The surface this nanobody covers on L-2-amino-thiazoline-4-carboxylic acid hydrolase, an enzyme from Pseudomonadota, runs from a helix near the N-terminus, across a second helix, to a neighboring loop and strands. It mixes charged side chains with exposed hydrophobic ones.

Target: MSTNDLEKQLARKERDWQSMIRITHDFFHAWRKSVKDKHGEAAAKEMELAFWENVGVGTGEMYLKRGGKPEDLEQIAFTMQRASDVMGETAHMNKDGKDVLVVHTACPWMDSFRAAGLPNQCGEGCDRWFQVAAQTISPKVRVVTESQLPRGGDTCTRRFTLIG

Starting nanobody: QVQLQESGGGLVQAGGSLRLSCAASGSIHSIYFYGWYRQAPGKQRELVAAIIGYISEDYANSVKGRFTISRDNAANTVYLQMNSLKPEDTAVYYCNVRGRDPRGRVHDYWGQGTQVTVSS

Predicted complex (target, then binder):
């Protein structure tokens, strides 16, 4: 493969990755709109939270299936951060004593919820994903949301703590 | 602001090996592309190896089987292991990374380059 062909191949892979992120958002919002149109906003909100709970279970189960340690906060938070990176979200980790923070400074869910006519409404589902993923991994892992971009914060910040 | 520090270049005899390193520091949160480019005197700069996202490691045909790209996410560092070096591999090698700043905007960063010289 020539150098010019390699560069073209990589540009295509990058475009396809960005397209898949967009398609993933489109699938969620199209589904949520279908629930809203058929059953109203209260049902759409209920089903949105159930959706993210189910995604959270899947996230936690995959972490354990791949050999993740149930009480290793850094490994758990890194897994959540990596999932965010794959989805085009801007996140990093900080240690705070024994606790670990996952910090988002920018997030495309803000934009896609705004485009769907639901500005600033991405926070509850995201919180449920974090909470359920952590609980699926271990009942001793707690996640607390300390700030959210959709609520006027400078970041979305989630603190991981071991109970007991 | 992001700084890239390349190291590991030098003079080596044909058939030898070198390992290049590039460490990224500063305000970069989501590096999703690492590339190694090279430029020989009088030639255009060419991409020789790359990692994109969590998807693939890709190589130019001229280095495939001899060079290996790898990364250490904890250190924000990319490596190029260069084996079975040939005089034709003589070039300045440049590190390239693409990532997001804290506001999520995509930026493309380049190192200053490190000289690799392969004697016959």
């Amino acid at each position: 493969m020539s150098t010019n062909d390699l560069e073209k191949q990589l540009a295509r892979k990058e475009r396809d990755w960005q397209s898949m992120i967009r398609i993933t958002h489109d699938f969620f919002h199209a589904w949520r709109k279908s629930v809203k149109d058929k059953h109203g906003e209260a049902a759409a909100k209920e089903m949105e939270l159930a959706f993210w709970e189910n995604v959270g279970v899947g996230t936690g189960e995959m972490y354990l299936k791949r050999g993740g340690k149930p009480e290793d906060l850094e490994q758990i938070a890194f897994t959540m951060q990596r999932a965010s990176d794959v989805m085009g979200e801007t996140a990093h980790m900080n240690k705070d004593g024994k606790d670990v923070l996952v910090v988002h400074t920018a997030c495309p869910w803000m934009d896609s919820f705004r485009a769907a006519g639901l500005p600033n409404q991405c926070g509850e589902g995201c919180d449920r994903w974090f909470q359920v993923a952590a609980q699926t991994i271990s009942p001793k892992v707690r996640v607390v949301t300390e700030s959210q971009l959709p609520r006027g914060g400078d970041t979305c910040t989630r603190r991981f703590t071991l109970i007991g | 602001q992001v700084q890239l520090q390349e190291s590991g270049g030098g003079l080596v005899q044909a058939g030898g090996s070198l390992r290049l390193s590039c460490a990224a520091s500063g305000s970069i949160h989501s590096i999703y592309f690492y590339g190694w480019y090279r430029q020989a005197p009088g030639k255009q700069r060419e991409l020789v190896a790359a990692i994109i996202g969590y998807i693939s490691e890709d190589y130019a045909n001229s280095v495939k089987g001899r060079f290996t790209i790898s990364r250490d996410n904890a250190a924000n560092t990319v490596y190029l292991q260069m084996n079975s070096l040939k005089p034709e591999d003589t070039a300045v090698y440049y590190c390239n990374v693409r990532g997001r700043d804290p506001r999520g905007r995509v930026h493309d960063y380049w190192g200053q380059g490190t000289q690799v010289t392969v004697s016959s």

All structures and binding outcomes here come from computer prediction rather than measurement. Residues are numbered sequentially along each chain, without an antibody scheme. Every mutant is built on and compared with the reference, the best design so far.

## Mutant 1: H29Y, I52R, R98K, G104Y

In the starting nanobody, H29 hydrogen-bonds to the target's H92, I52 rests against its E14, R98 forms a salt bridge with E14, and G104 grazes T90 and A106. Replacing all four is predicted to be severely damaging. No reliable complex emerges, and no single substitution can be blamed.

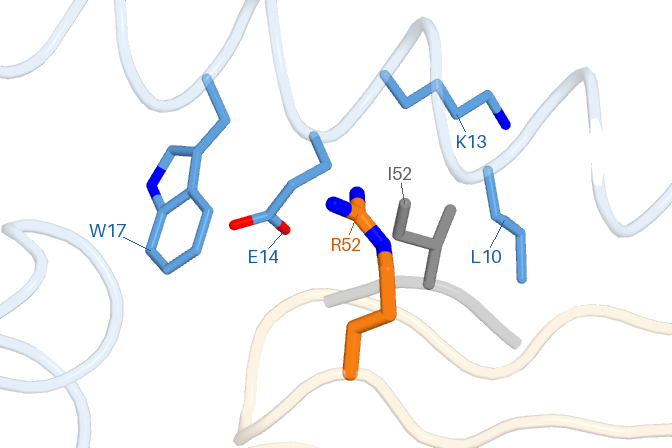
I52R near the target's L10, K13, E14 and W17, with the old side chain gray, the new one orange and target residues blue. Only one of the repeated predictions is pictured each time, with dashes for its possible hydrogen bonds; a bond that most other predictions lack is treated as absent in the text.

## Mutant 2: Y59F

Y59, in CDR2, only brushes the target's L6. Removing its hydroxyl is predicted to be tolerated, with no real gain. Phenylalanine keeps the light contact, so the hydroxyl seems dispensable. The reference stays.

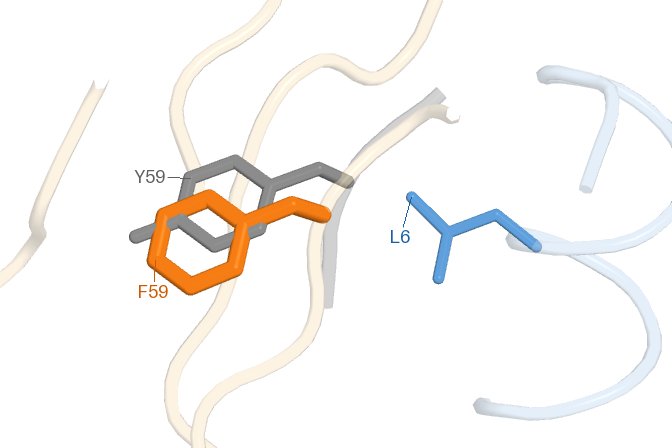
Y59F beside the target's L6.

## Mutant 3: I52N, S56Q, R100Q, D101T

In CDR2, I52 contacts the target's E14 and S56 hydrogen-bonds to K13. In CDR3, R100 lies against the target's G88 and D101 skims T90. This mutant is predicted to bind far more weakly. It has no dependable pose, perhaps because both loops are disturbed at once.

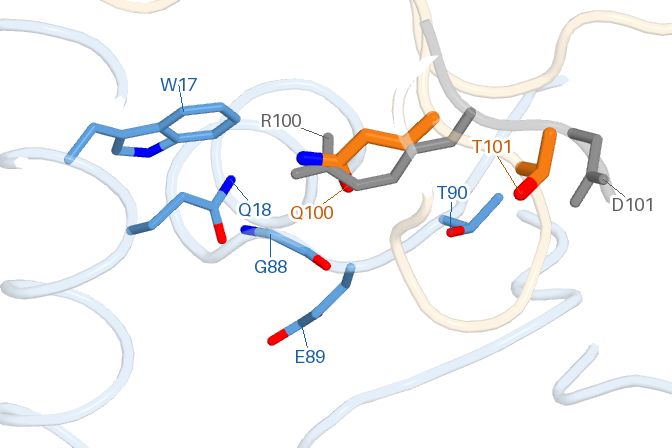
R100Q and D101T near the target's W17, Q18, G88, E89 and T90.

## Mutant 4: H29Y

H29, in CDR1, leans on the target's H92 and hydrogen-bonds to it. Tyrosine alone is predicted to be advantageous and enters the reference. It gives up that bond but covers both T90 and H92, while the nanobody's S30 gains a hydrogen bond to the backbone of the target's E89. The larger ring probably fits this strand better.

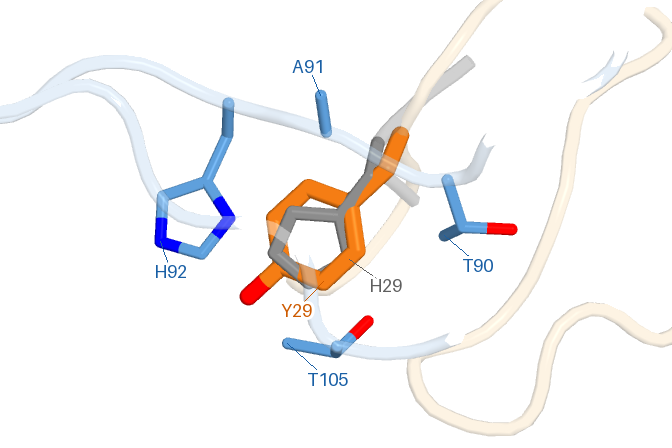
H29Y with the target's T90, A91, H92 and T105.

## Mutant 5: V106K

V106, in CDR3, has no lasting contact with the target. With lysine, the nanobody is predicted to bind more weakly. K106 forms a salt bridge with the target's E14, but the nanobody's R98 loses its own, and Y32 loses its hydrogen bond to E14. The newcomer seems to displace a better arrangement.

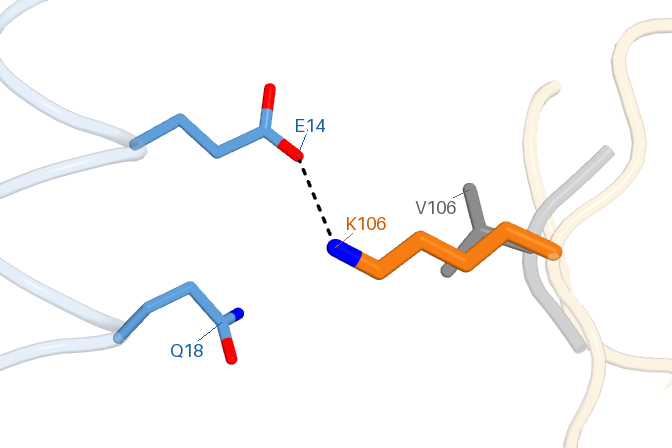
V106K near the target's E14 and Q18.

## Mutant 6: R98N

R98 is the CDR3 salt-bridge partner of the target's E14. Asparagine here is predicted to be highly damaging, leaving no credible binding pose. Short and neutral, it cannot replace the charge pair, which suggests that this arginine anchors the interface.

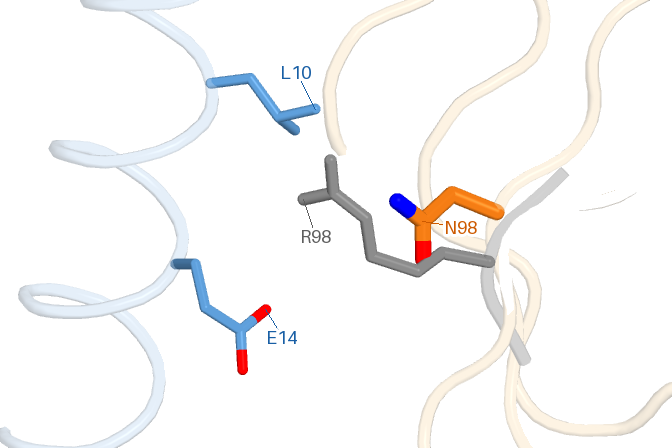
R98N near the target's L10 and E14.

## Mutant 7: Y29F, A50P, D58F, R98K

Y29 covers the target's T90 and H92, A50 grazes L10, and R98 pairs with E14. D58 touches the target's L10, hydrogen-bonds to Q9 and forms a salt bridge with K13. Much weaker binding is predicted for the combination, and its pose is uncertain. Losing D58's charge, shortening R98 or forcing proline into a strand could each contribute.

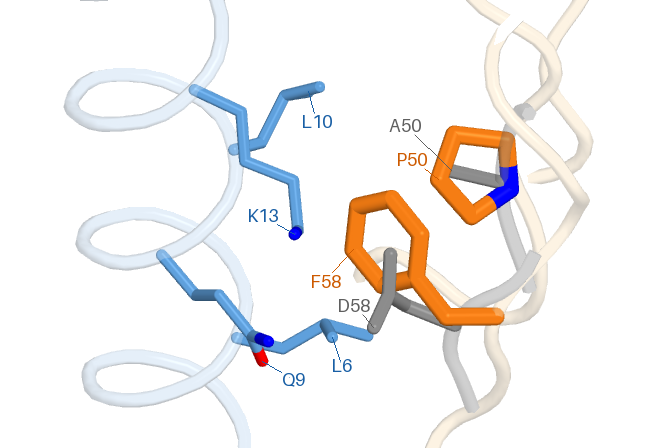
D58F and A50P near the target's L6, Q9, L10 and K13.

## Mutant 8: P102S

P102, in CDR3, makes a backbone hydrogen bond to the target's T105. Serine is predicted to be damaging. That bond survives, but the nanobody's S30 loses a hydrogen bond to the backbone of the target's A91, and R100 slips off T90. A small, flexible residue may position the loop less well.

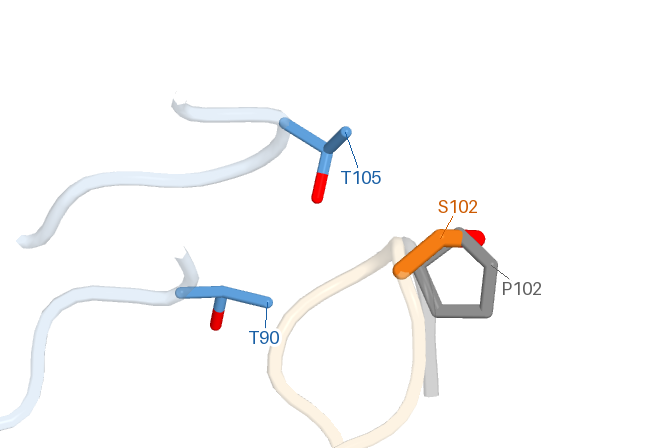
P102S beside the target's T90 and T105.

## Mutant 9: I52H

I52 now sits against L10, K13 and E14 on the target's first helix. Histidine is predicted to be tolerated, and the reference is unchanged. Of those partners it keeps only E14. Elsewhere the nanobody's D58 gains contact with the target's L6 and Y54 loses a hydrogen bond to D85, so gains and losses may cancel.

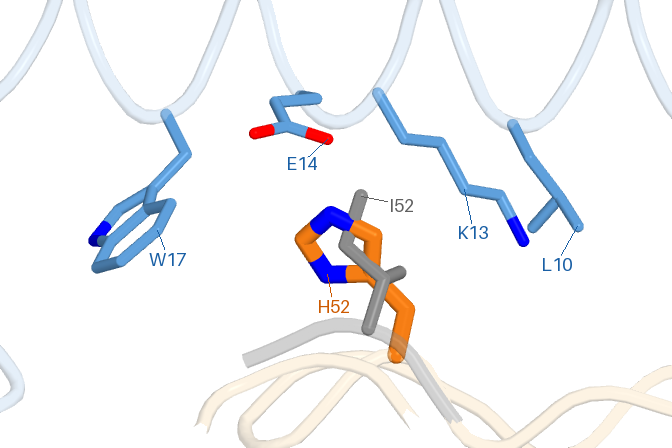
I52H among the target's L10, K13, E14 and W17.

## Mutant 10: Y29R

Y29 lies across the target's T90 and H92. Arginine is predicted to weaken binding drastically, and the complex can no longer be placed reliably. A flexible, charged chain is probably a poor stand-in for the ring of tyrosine or histidine.

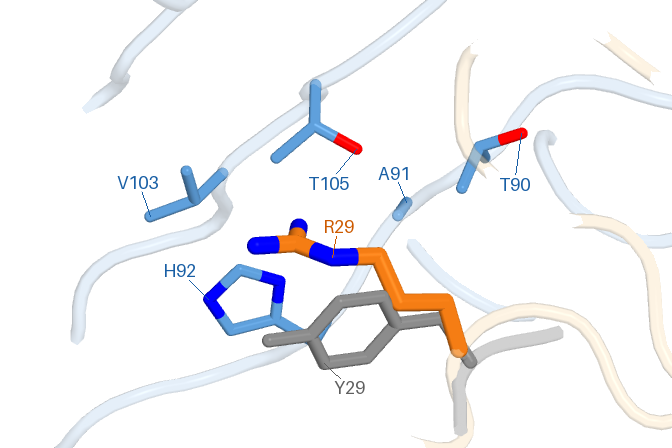
Y29R laid onto the earlier design's pose, with the target's T90, A91, H92, V103 and T105.

## Mutant 11: Y59L

Y59 still makes only glancing contact with the target's L6. Leucine is predicted to leave binding about the same and is not kept. It grazes L6 too, while the nanobody's D58 loses its hydrogen bond to the target's Q9. Neither that bond nor a ring at 59 appears important.

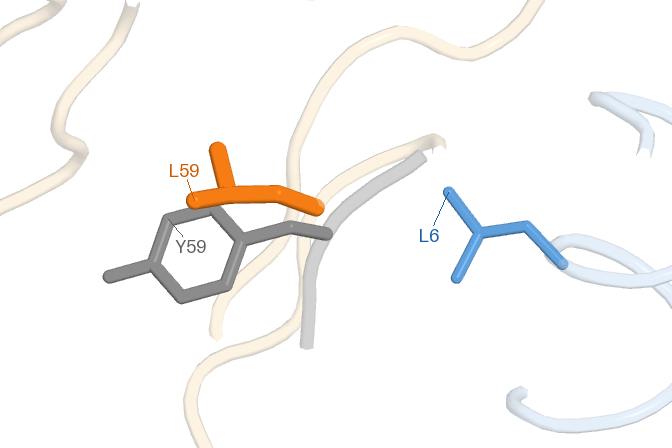
Y59L next to the target's L6.

## Mutant 12: R100K

R100 rests on the target's T90. The lysine mutant is predicted to bind more weakly. It retains that contact and even adds a hydrogen bond to the backbone of the target's G88, so the contacts do not explain the loss.

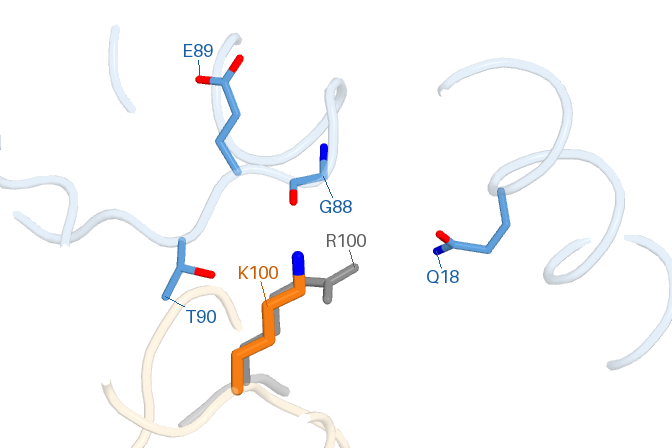
R100K near the target's Q18, G88, E89 and T90.

## Mutant 13: Y32L

Y32, in CDR1, touches the target's E14 and W17 and hydrogen-bonds to E14. Leucine is predicted to be advantageous, making this the new reference. L32 contacts only W17, and the nanobody's I52 shifts from E14 to W17 as well. Hydrophobic contact around the tryptophan plausibly outweighs the lost hydrogen bond.

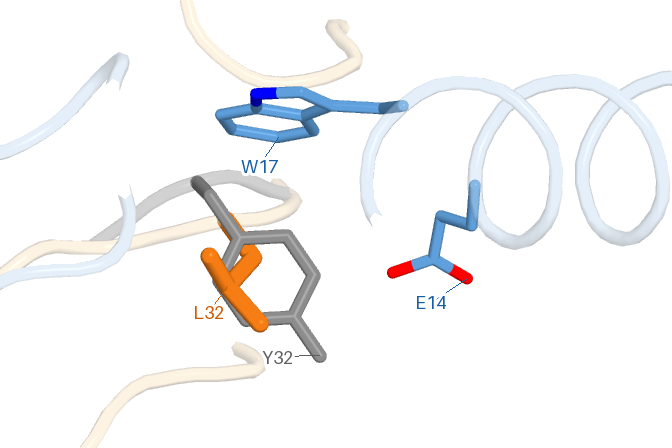
Y32L with the target's E14 and W17.

## Mutant 14: L32Q, Y54F, Y59N, R98Q

L32 contacts the target's W17, Y59 brushes L6, and R98 pairs with E14. Y54 lies along the target's R82, D85 and V86, hydrogen-bonding to D85. Together, the substitutions are predicted to be very damaging, with no trustworthy pose. Given R98N, neutralizing R98 is a likely cause, though the others may contribute.

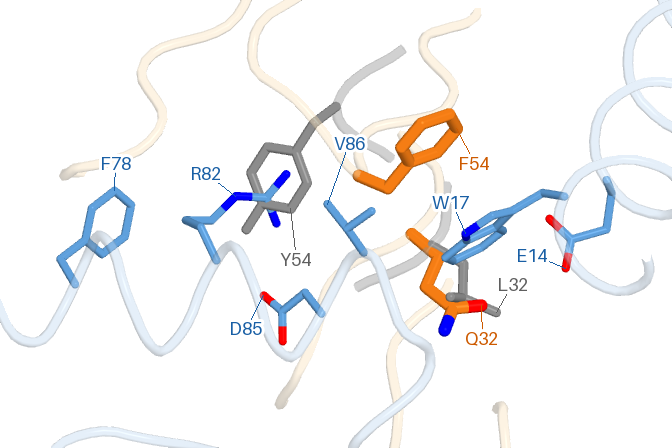
Y54F and L32Q near the target's E14, W17, F78, R82, D85 and V86.

## Mutant 15: L32Y, I52F, G53L, P102R

L32 touches the target's W17, I52 contacts L10, K13 and W17, G53 just reaches W17, and P102 bonds through its backbone to T105. This mutant is predicted to bind more tightly and becomes the reference.

The restored Y32 regains its hydrogen bond to the target's E14, F52 spans K13, E14 and W17, and L53 presses against W17. R102 keeps the backbone bond and also nestles against T105, although the nanobody's S30 loses its bonds to the target's backbone. Fuller coverage of W17 and T105 may explain the gain, but no substitution can be credited alone.

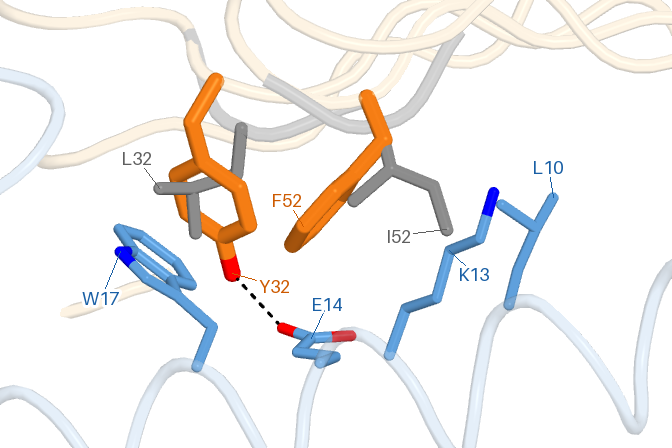
I52F and L32Y with the target's L10, K13, E14 and W17.

## What the predictions favor

The best design overall is mutant 15, which differs from the start by H29Y, I52F, G53L and P102R. It is predicted to bind far more tightly than the starting nanobody, with a confidently modelled interface.

Final nanobody: QVQLQESGGGLVQAGGSLRLSCAASGSIYSIYFYGWYRQAPGKQRELVAAIFLYISEDYANSVKGRFTISRDNAANTVYLQMNSLKPEDTAVYYCNVRGRDRRGRVHDYWGQGTQVTVSS

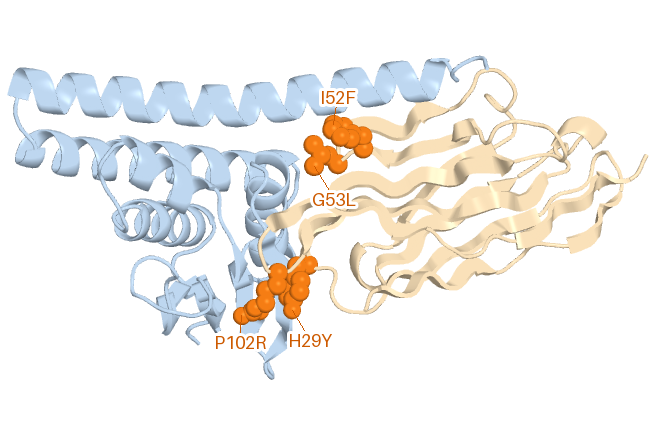
The final complex, with the target pale blue, the nanobody pale orange and side chains that differ from the start as orange spheres.

On the target's first helix, the predictions favor arginine at nanobody position 98 facing E14, and hydrophobic or aromatic side chains at 32, 52 and 53 around W17. Leucine and tyrosine each serve at 32, depending on their neighbors. The nanobody's S56 and D58 meet the target's K13, and Y54 reaches D85 on the second helix, though none was varied alone.

On the target's strands and loop, they favor tyrosine at nanobody position 29 over T90 and H92, arginine at 100 beside G88 and T90, and proline or arginine at 102 with a backbone bond to T105. Position 59 accepts phenylalanine or leucine without benefit.

The substitutions to avoid are those that neutralize R98, add a rival lysine at 106, or put arginine at 29, lysine at 100 or serine at 102.